The target is a chemotaxis signal transduction protein: MLDMLHVVIGGEPALIRSSQIREVLRPHELTPVPMGPDHLLGLANIHGQIVCIIDAGRVTMLPSAEQPGTTHTRFLLLRDPAMHVGIQVDNVLGIRRIPEHELTGECLVQQITVDDLPVSVLDCRQLLHGEKAGLPG

The starting antibody Fv, numbered sequentially along each chain, is: VH: QVQLVQSGAEVKKPGASVKVSCKASGYTFTSSLSHWVRQAPGQGLEWMGRIFPRRGATKYAPRLQDRVTMTRDTSTSTVYMELSSLRSEDTAVYYCARLDLRTLESFYWGQGTTVTVSS VL: DVVMTQSPLSLPVTLGQPASISCKSSQSIQPGSLFSSLNWFQQRPGQSPRRLIYEFSKRASGVPDRFSGSGSGTDFTLKISRVEAEDVGVYYCMQTLKGLSTFGQGTRLEIK

Here is the predicted structure of the unmutated complex.
């Protein structure tokens, strides 16, 4: 069984391995980056560290729905020894446990079935180090 | 504010079918999970099934799975429940209900649709 | 099928006193569902139901804090700390396991 962070991206449920997340934070003020990649929302100062914040929906081909109400929005700081990157999600609903054998791919987004509901799983290592990340470093 | 409005009361003969509609307004239709629940006169609630409108994925109560079909029309924000081969024991109030998958905090109910099955 | 068994089925209570409703499942109900695995609903006379508690113990929006849910595994409890006249109605637990949901039989709460 794996502990998965249950999030909402573009109005859809999604799962992220909790081991790939360092911290869940309320949104910080973002400094825009002119001419940056479309998925880069901006830079945040988090405890004195500059962190790139990206739109998970745009990177993952999940919908980037226009959300009414932003009180549920969170930043997820990714766990990486060298990169200071976070993703913005629409909500964090808690921890869910998933059998390990359900996660067999190394794709950025894998579709699995939980309780007969199709659910996307986002691999944050592929996000940081995959071809479509477009991130500094 | 979210509203779920169901179609009107129906009177049916045994062996017929009934199709009840449930139209949503005031939120993102495809970010919800729609349930159907019925209540026979003087009885408790019985879960009939659910549909995920974004993908059309359904799950039905095993007791009803041979007779129930749930569908949706995303262009009109409407889900449907059809029950075939009606019997007198299918006389009940039929409710639609929706769970908002974005927060899990909101669970809305329609007003109910009375279906009477009599010869 | 998972069977949900409620007790008591009829619960007369004096105004201002606490009330407790039990729900037992025939199978263990675990967190890990992408929807709430255990819910409590209230149905007032002549009305559609409304949800009181979701995800075992979380209070739904607009529900007074006198309502609380607890329990795990197979045993779950809804408590009302001080019963008010508006609490008259039938209370149902509902579980969801592997995408299938089941209601308990209901508990009718009445004022003595």
């Amino acid at each position: 069984m794996l502990d998965m962070l249950h999030v909402v991206i573009g109005g859809e449920p999604a799962l992220i391995r909790s081991s790939q997340i360092r911290e869940v934070l309320r949104p910080h003020e973002l400094t825009p980056v002119p001419m940056g990649p479309d998925h880069l929302l901006g830079l945040a100062n988090i405890h004195g560290q500059i962190v790139c914040i990206i739109d998970a929906g745009r990177v993952t081909m999940l919908p980037s729905a226009e959300q009414p109400g932003t009180t549920h929005t969170r930043f997820l700081l990714l766990r990486d020894p060298a990169m200071h990157v976070g993703i913005q999600v629409d909500n964090v609903l808690g921890i869910r446990r998933i059998p390990e054998h359900e996660l067999t791919g190394e794709c950025l987004v894998q579709q699995i079935t939980v309780d007969d509901l199709p659910v996307s799983v986002l691999d944050c290592r592929q996000l940081l180090h995959g071809e479509k990340a477009g991130l500094p470093g | 504010q979210v509203q779920l409005v169901q179609s009107g009361a129906e009177v049916k003969k045994p062996g017929a079918s009934v199709k009840v509609s449930c139209k949503a307004s005031g939120y993102t239709f495809t970010s919800s999970l729609s349930h159907w629940v019925r209540q026979a006169p003087g009885q408790g609630l019985e879960w009939m099934g659910r549909i995920f409108p974004r993908r059309g994925a359904t799950k039905y109560a095993p007791r009803l799975q041979d007779r129930v079909t749930m569908t949706r029309d995303t262009s009109t924000s409407t889900v449907y429940m059809e029950l075939s081969s009606l019997r007198s024991e299918d006389t009940a109030v039929y409710y639609c209900a929706r769970l908002d998958l974005r927060t899990l905090e909101s669970f809305y109910w329609g007003q109910g649709t009375t279906v009477t099955v009599s010869s | 099928d998972v069977v949900m068994t409620q007790s008591p089925l009829s619960l007369p209570v004096t105004l201002g006193q606490p009330a407790s409703i039990s729900c037992k499942s025939s199978q263990s109900i675990q967190p890990g569902s992408l929807f709430s695995s255990l819910n409590w609903f209230q149905q007032r006379p002549g009305q559609s139901p409304r949800r009181l508690i979701y995800e075992f113990s979380k209070r739904a929006s607009g529900v007074p804090d006198r309502f609380s849910g607890s329990g795990s595994g197979t045993d779950f409890t809804l408590k009302i700390s001080r019963v008010e006249a508006e609490d008259v109605g039938v209370y149902y637990c509902m579980q969801t396991l592997k995408g299938l949901s089941t209601f308990g039989q209901g508990t009718r709460l009445e004022i003595k």

Every structure and outcome here comes from computational prediction, with nothing measured in a lab.

Does VH Thr30→Leu/Phe52→Tyr improve complementarity with the target? Yes, predicted binding improves greatly, and this design becomes the incumbent. VH Tyr52 rests against target Leu117, as the phenylalanine does, while VH Leu30 grazes target Glu66 where threonine has no lasting contact. Such modest changes do not explain so large a gain, and neither substitution can be credited alone.

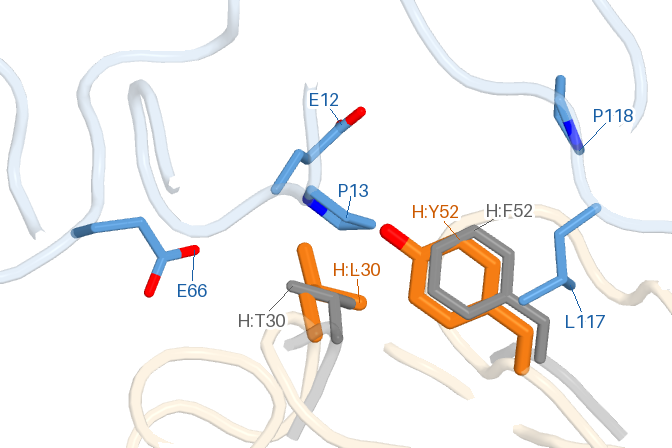
VH Thr30→Leu/Phe52→Tyr is shown with old side chains in gray, new ones in orange, and target residues, including Glu66, Leu117 and Pro118, in blue. In every panel, a dashed line is a polar contact in that particular model; the discussion ignores those that don't recur across predictions.

Can you tell me whether binding gets worse or better with VH Arg55→Gly/VL Leu34→Ile? Most likely neither, the prediction says, so the incumbent stays. Glycine gives up a salt bridge to target Glu12 and contact with Pro118, and VH Ser31 leaves target Gly11. VL Ile34 keeps the leucine's target partners, His6, Arg96, Val114 and Val119, and adds Leu15. The changes may offset each other, or each may matter little.

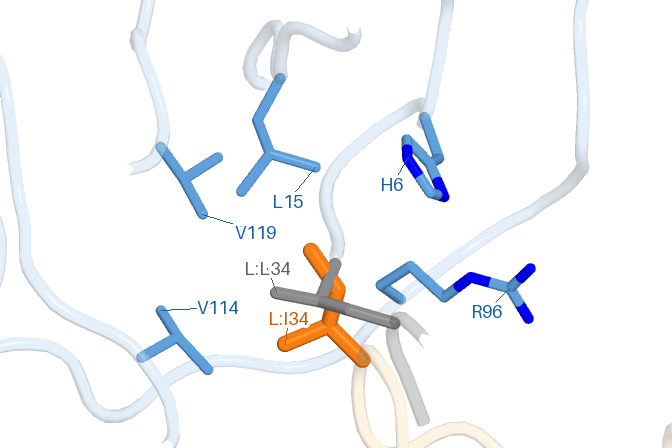
VL Leu34→Ile appears among target His6, Leu15, Val114 and Val119, with the old binder overlaid on the new pose.

Does the VH Arg102→Val/Glu105→Arg design bind more tightly than the incumbent? No, predicted binding is essentially unchanged, and the pair is dropped. Valine loses target Gly11 but still meets Val8, and its backbone still hydrogen-bonds to target Asn91. VH Arg105 gives up the glutamate's faint touch on target His72, while VH Lys59 settles against target Asp116. The long, charged side chain at VH 102 appears dispensable here.

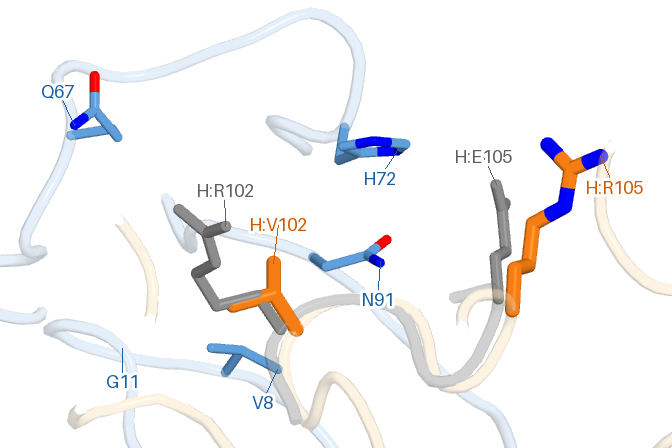
VH Arg102→Val/Glu105→Arg is drawn with target Val8, Gly11, His72 and Asn91.

Would VL Gln30→Asp hurt the binder's grip on the target? No, binding is predicted to hold steady, and the incumbent remains. The glutamine has no stable partner, whereas aspartate forms a salt bridge with target Arg97, and VL Phe35 picks up target Pro13. An exposed charge pair often only repays the cost of shedding its water, which may be the case here.

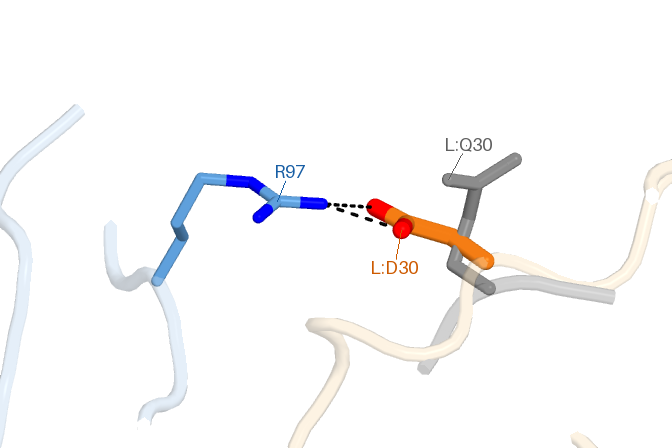
VL Gln30→Asp is shown beside target Arg97.

What happens to binding if we go with VL Gly99→His? It gets much weaker in the prediction, so glycine stays. This CDR-L3 glycine lies just within reach of target Asp115. With histidine, the binder cannot be placed reliably, so its contacts are unknown. Perhaps the loop has no room for a ring, or needs a backbone shape that glycine adopts most easily.

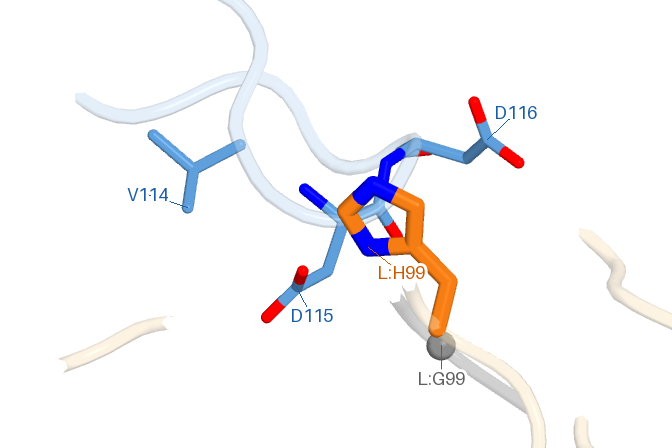
VL Gly99→His is overlaid on the earlier design's pose, near target Val114, Asp115 and Asp116.

Where does VH Thr28→His land relative to the incumbent? On par in predicted binding, and it is not kept. Threonine in CDR-H1 leans on target Glu66, whereas histidine only brushes Glu66 and Gln67. Elsewhere, VL Phe35 gains target Pro13. The threonine's contact seems to contribute little.

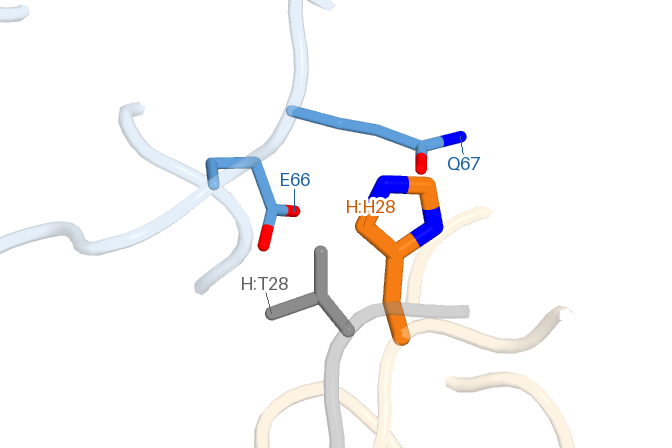
VH Thr28→His is drawn with target Glu66 and Gln67.

Does VH Ala57→Ile improve the fit at the interface? Yes, computed binding improves, and this design is the new incumbent. Alanine in CDR-H2 scarcely reaches target Asp116 and Leu117, while isoleucine sits against Leu117 and Pro118. VH Lys59 also gains contact with target Asp116, and VH Arg102 loses target Gly11. The larger nonpolar side chain probably helps by covering a hydrophobic stretch of strand that a methyl group leaves exposed.

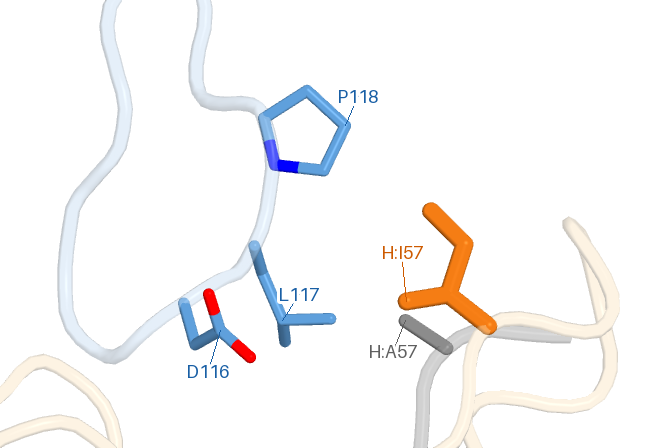
VH Ala57→Ile appears alongside target Asp116, Leu117 and Pro118.

Can you tell me whether binding gets worse or better with VH Arg50→Asn? Worse, going by the prediction, so arginine is retained. It donates a hydrogen bond to the backbone of target Asp115, and asparagine, probably too short, finds no lasting partner. Farther off, VH Tyr27 loses target Gln67, and the VL Ser33 backbone loses its hydrogen bond to target Arg96. The arginine may therefore help seat both chains.

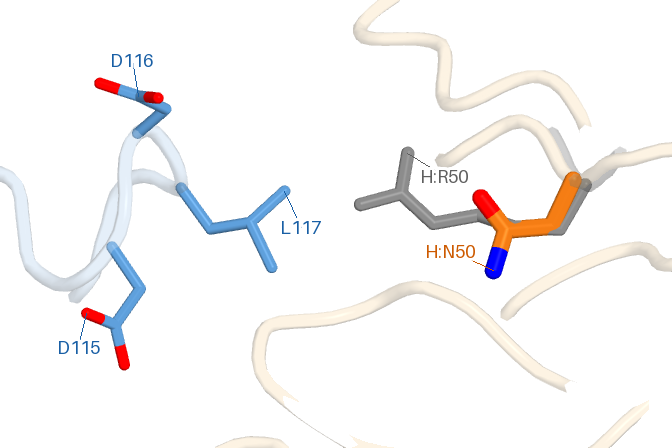
VH Arg50→Asn is shown with target Asp115, Asp116 and Leu117.

Does the VH Leu99→Ile/Arg102→Ala design hold the target more tightly than the incumbent? No, predicted binding is weaker, and both substitutions are discarded. Neither residue at VH 99 steadily touches the target, and VH Ala102 keeps the backbone hydrogen bond to target Asn91, so the contacts leave the loss unexplained. Alanine may be too small where valine is tolerated, or the branched isoleucine may reshape CDR-H3.

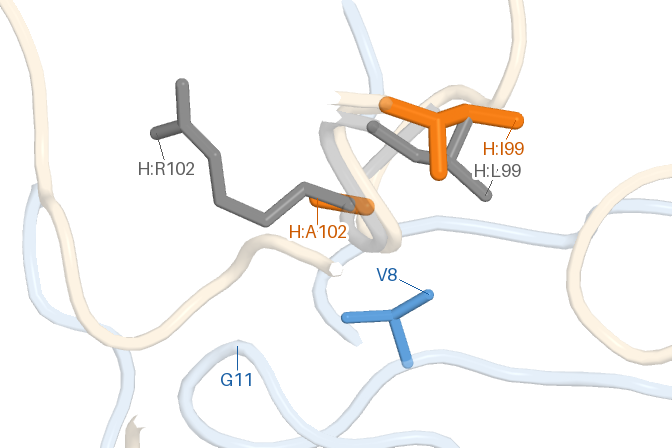
VH Leu99→Ile/Arg102→Ala is drawn with target Val8 and Gly11.

Would VH Arg54→Met/Arg55→Lys hurt the binder's grip? Yes, it is predicted to weaken binding, and the incumbent stands. Methionine still lies against target Glu12 and lysine against Pro118, but both salt bridges to Glu12 vanish. VL Leu34 trades its backbone hydrogen bond to target Asp115 for contact with Arg96, while VH Leu33 and Arg102 gain target Leu117 and Gly11, respectively. Since the design with VH Gly55 holds level, the likelier cause is losing VH Arg54, or both bridges at once, though neither substitution is tested alone.

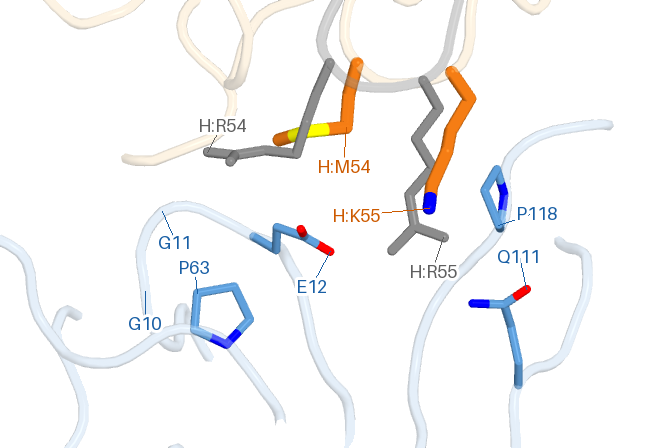
VH Arg54→Met/Arg55→Lys appears with target residues including Gly11, Glu12 and Pro118.

What happens if we go with VH Tyr27→Arg? Nothing much, as modelled binding is roughly unchanged, and tyrosine stays. Either side chain lies along target Gln67, although the arginine design loses the contact between VH Arg55 and target Pro118. This polar target loop seems to accept an aromatic ring or a long, charged chain about equally.

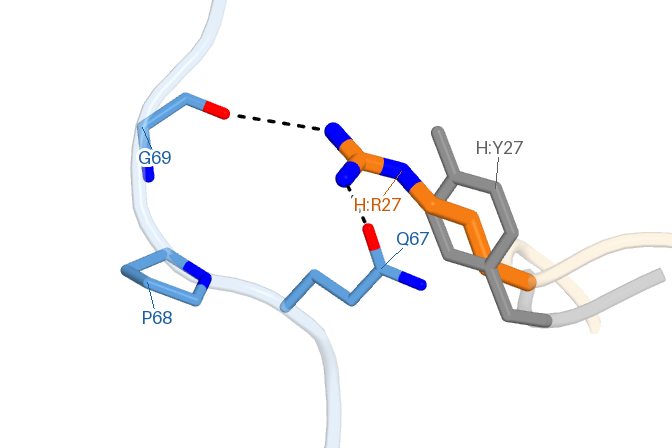
VH Tyr27→Arg is shown near target Gln67, Pro68 and Gly69.

Where does VH Thr28→Gly/VL Ser33→Ile land relative to the incumbent? Above it in predicted binding, so both substitutions are carried forward. VH 28 has no stable target contact in either design. VL Ser33 hydrogen-bonds to target Asp115 and, through its backbone, to Arg96, whereas isoleucine only skims Arg96 and Arg97.

Nearby, VL Gly32 gains a backbone-to-backbone hydrogen bond with target Arg97, and VH Leu33 and Tyr52 gain target Leu117 and Pro118, respectively. VL Leu34 and Phe35 lose contacts with target Asp115, and VH Lys59 no longer presses against target Asp116. CDR-L1 may be shifting toward the target's Arg96–Arg97 strand, but the two substitutions' effects cannot be separated.

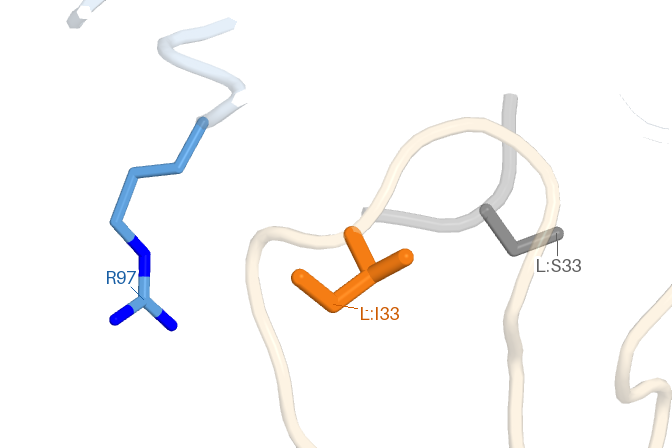
VL Ser33→Ile is drawn beside target Arg97, with the old binder overlaid on the new pose.

Does VL Phe35→Trp/Gly99→His improve complementarity with the target? No, predicted binding worsens sharply, and the incumbent holds. Phenylalanine nestles among target Pro13, Val114, Leu117 and Val119, while the bulkier tryptophan loses Pro13 and Val119 and gains His6. VL His99 presses on target Asp115, and VL Leu34 loses target His6 and Leu15. VH Ser31 also leaves target Gly11, as VH Tyr27 gains target Glu66. The histidine causes a large drop by itself, so we cannot assume that tryptophan shares the blame.

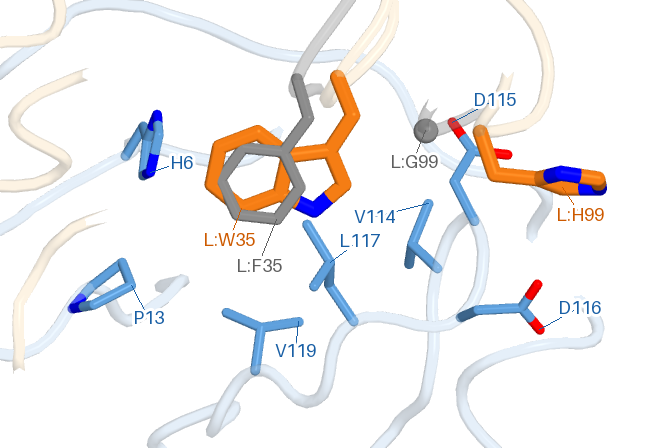
VL Phe35→Trp/Gly99→His appears among target His6, Pro13, Val114, Asp115, Leu117 and Val119.

Can you tell me, please, whether binding gets worse or better with VH Thr103→Pro? Far worse, as predicted, so threonine remains. It lightly touches target His72, Asn91 and Leu93, and proline keeps only the touch on Asn91. VH Ser31 loses target Gly11, and VL Leu34 loses target Leu15 and Val119. Proline restricts the backbone and lacks an amide hydrogen, so it plausibly distorts CDR-H3 and unsettles the wider interface.

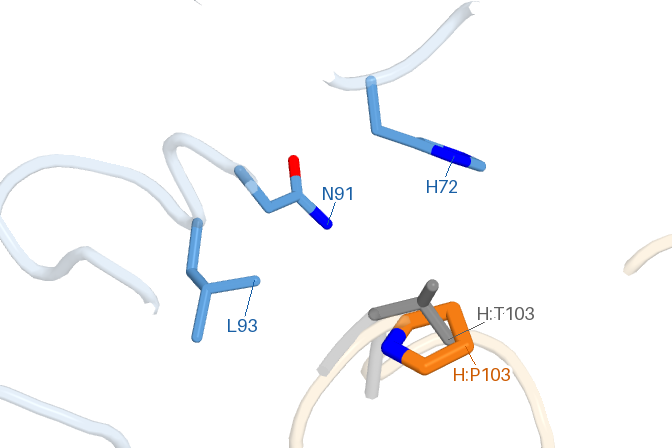
VH Thr103→Pro is shown with target His72, Asn91 and Leu93.

The best design overall carries VH Thr28→Gly/Thr30→Leu/Phe52→Tyr/Ala57→Ile and VL Ser33→Ile. Its interface is modelled with confidence, and it is predicted to bind far better than the start.

Its sequence is: VH: QVQLVQSGAEVKKPGASVKVSCKASGYGFLSSLSHWVRQAPGQGLEWMGRIYPRRGITKYAPRLQDRVTMTRDTSTSTVYMELSSLRSEDTAVYYCARLDLRTLESFYWGQGTTVTVSS VL: DVVMTQSPLSLPVTLGQPASISCKSSQSIQPGILFSSLNWFQQRPGQSPRRLIYEFSKRASGVPDRFSGSGSGTDFTLKISRVEAEDVGVYYCMQTLKGLSTFGQGTRLEIK

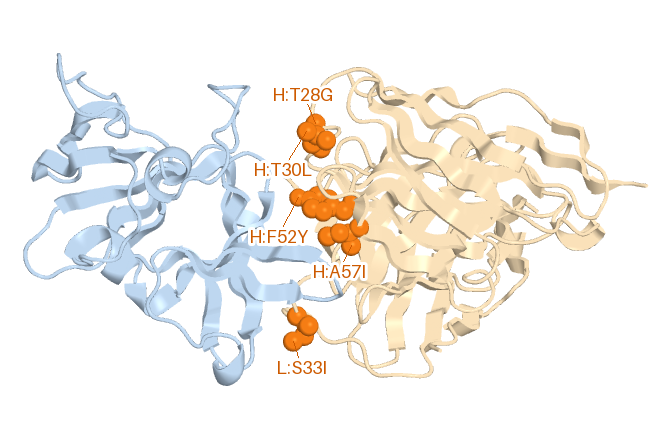
The whole final complex shows the target in pale blue and the binder in pale orange, with side chains that differ from the start as orange spheres.

So what does this target want from a binder? The predictions favor nonpolar cover for its strands. VH Leu33, Tyr52 and Ile57 gather over target Leu117 and Pro118, with isoleucine preferred to alanine at VH 57. An aliphatic residue at VL 34 and phenylalanine at VL 35 cover the patch around target Val114 and Val119, while VH Leu104 meets target Leu93.

They also favor particular polar anchors: arginine at VH 50 for the backbone of target Asp115, and a positive charge facing target Glu12, probably best supplied by VH Arg54. Backbone hydrogen bonds join VH 102 to target Asn91 and VL Pro31 and Gly32 to target Arg97. Salt bridges from VH Lys59 to target Asp116 and VL Glu55 to target Arg96 are present but untested.

VH 27, VH 28 and VL 30 tolerate the changes tried. The predictions argue against shortening VH Arg50, removing both bridges to target Glu12, or combining VH Ile99 with Ala102. They argue most strongly against histidine at VL 99 and proline at VH 103, where glycine and threonine hardly touch the target yet appear to keep the loops fitting.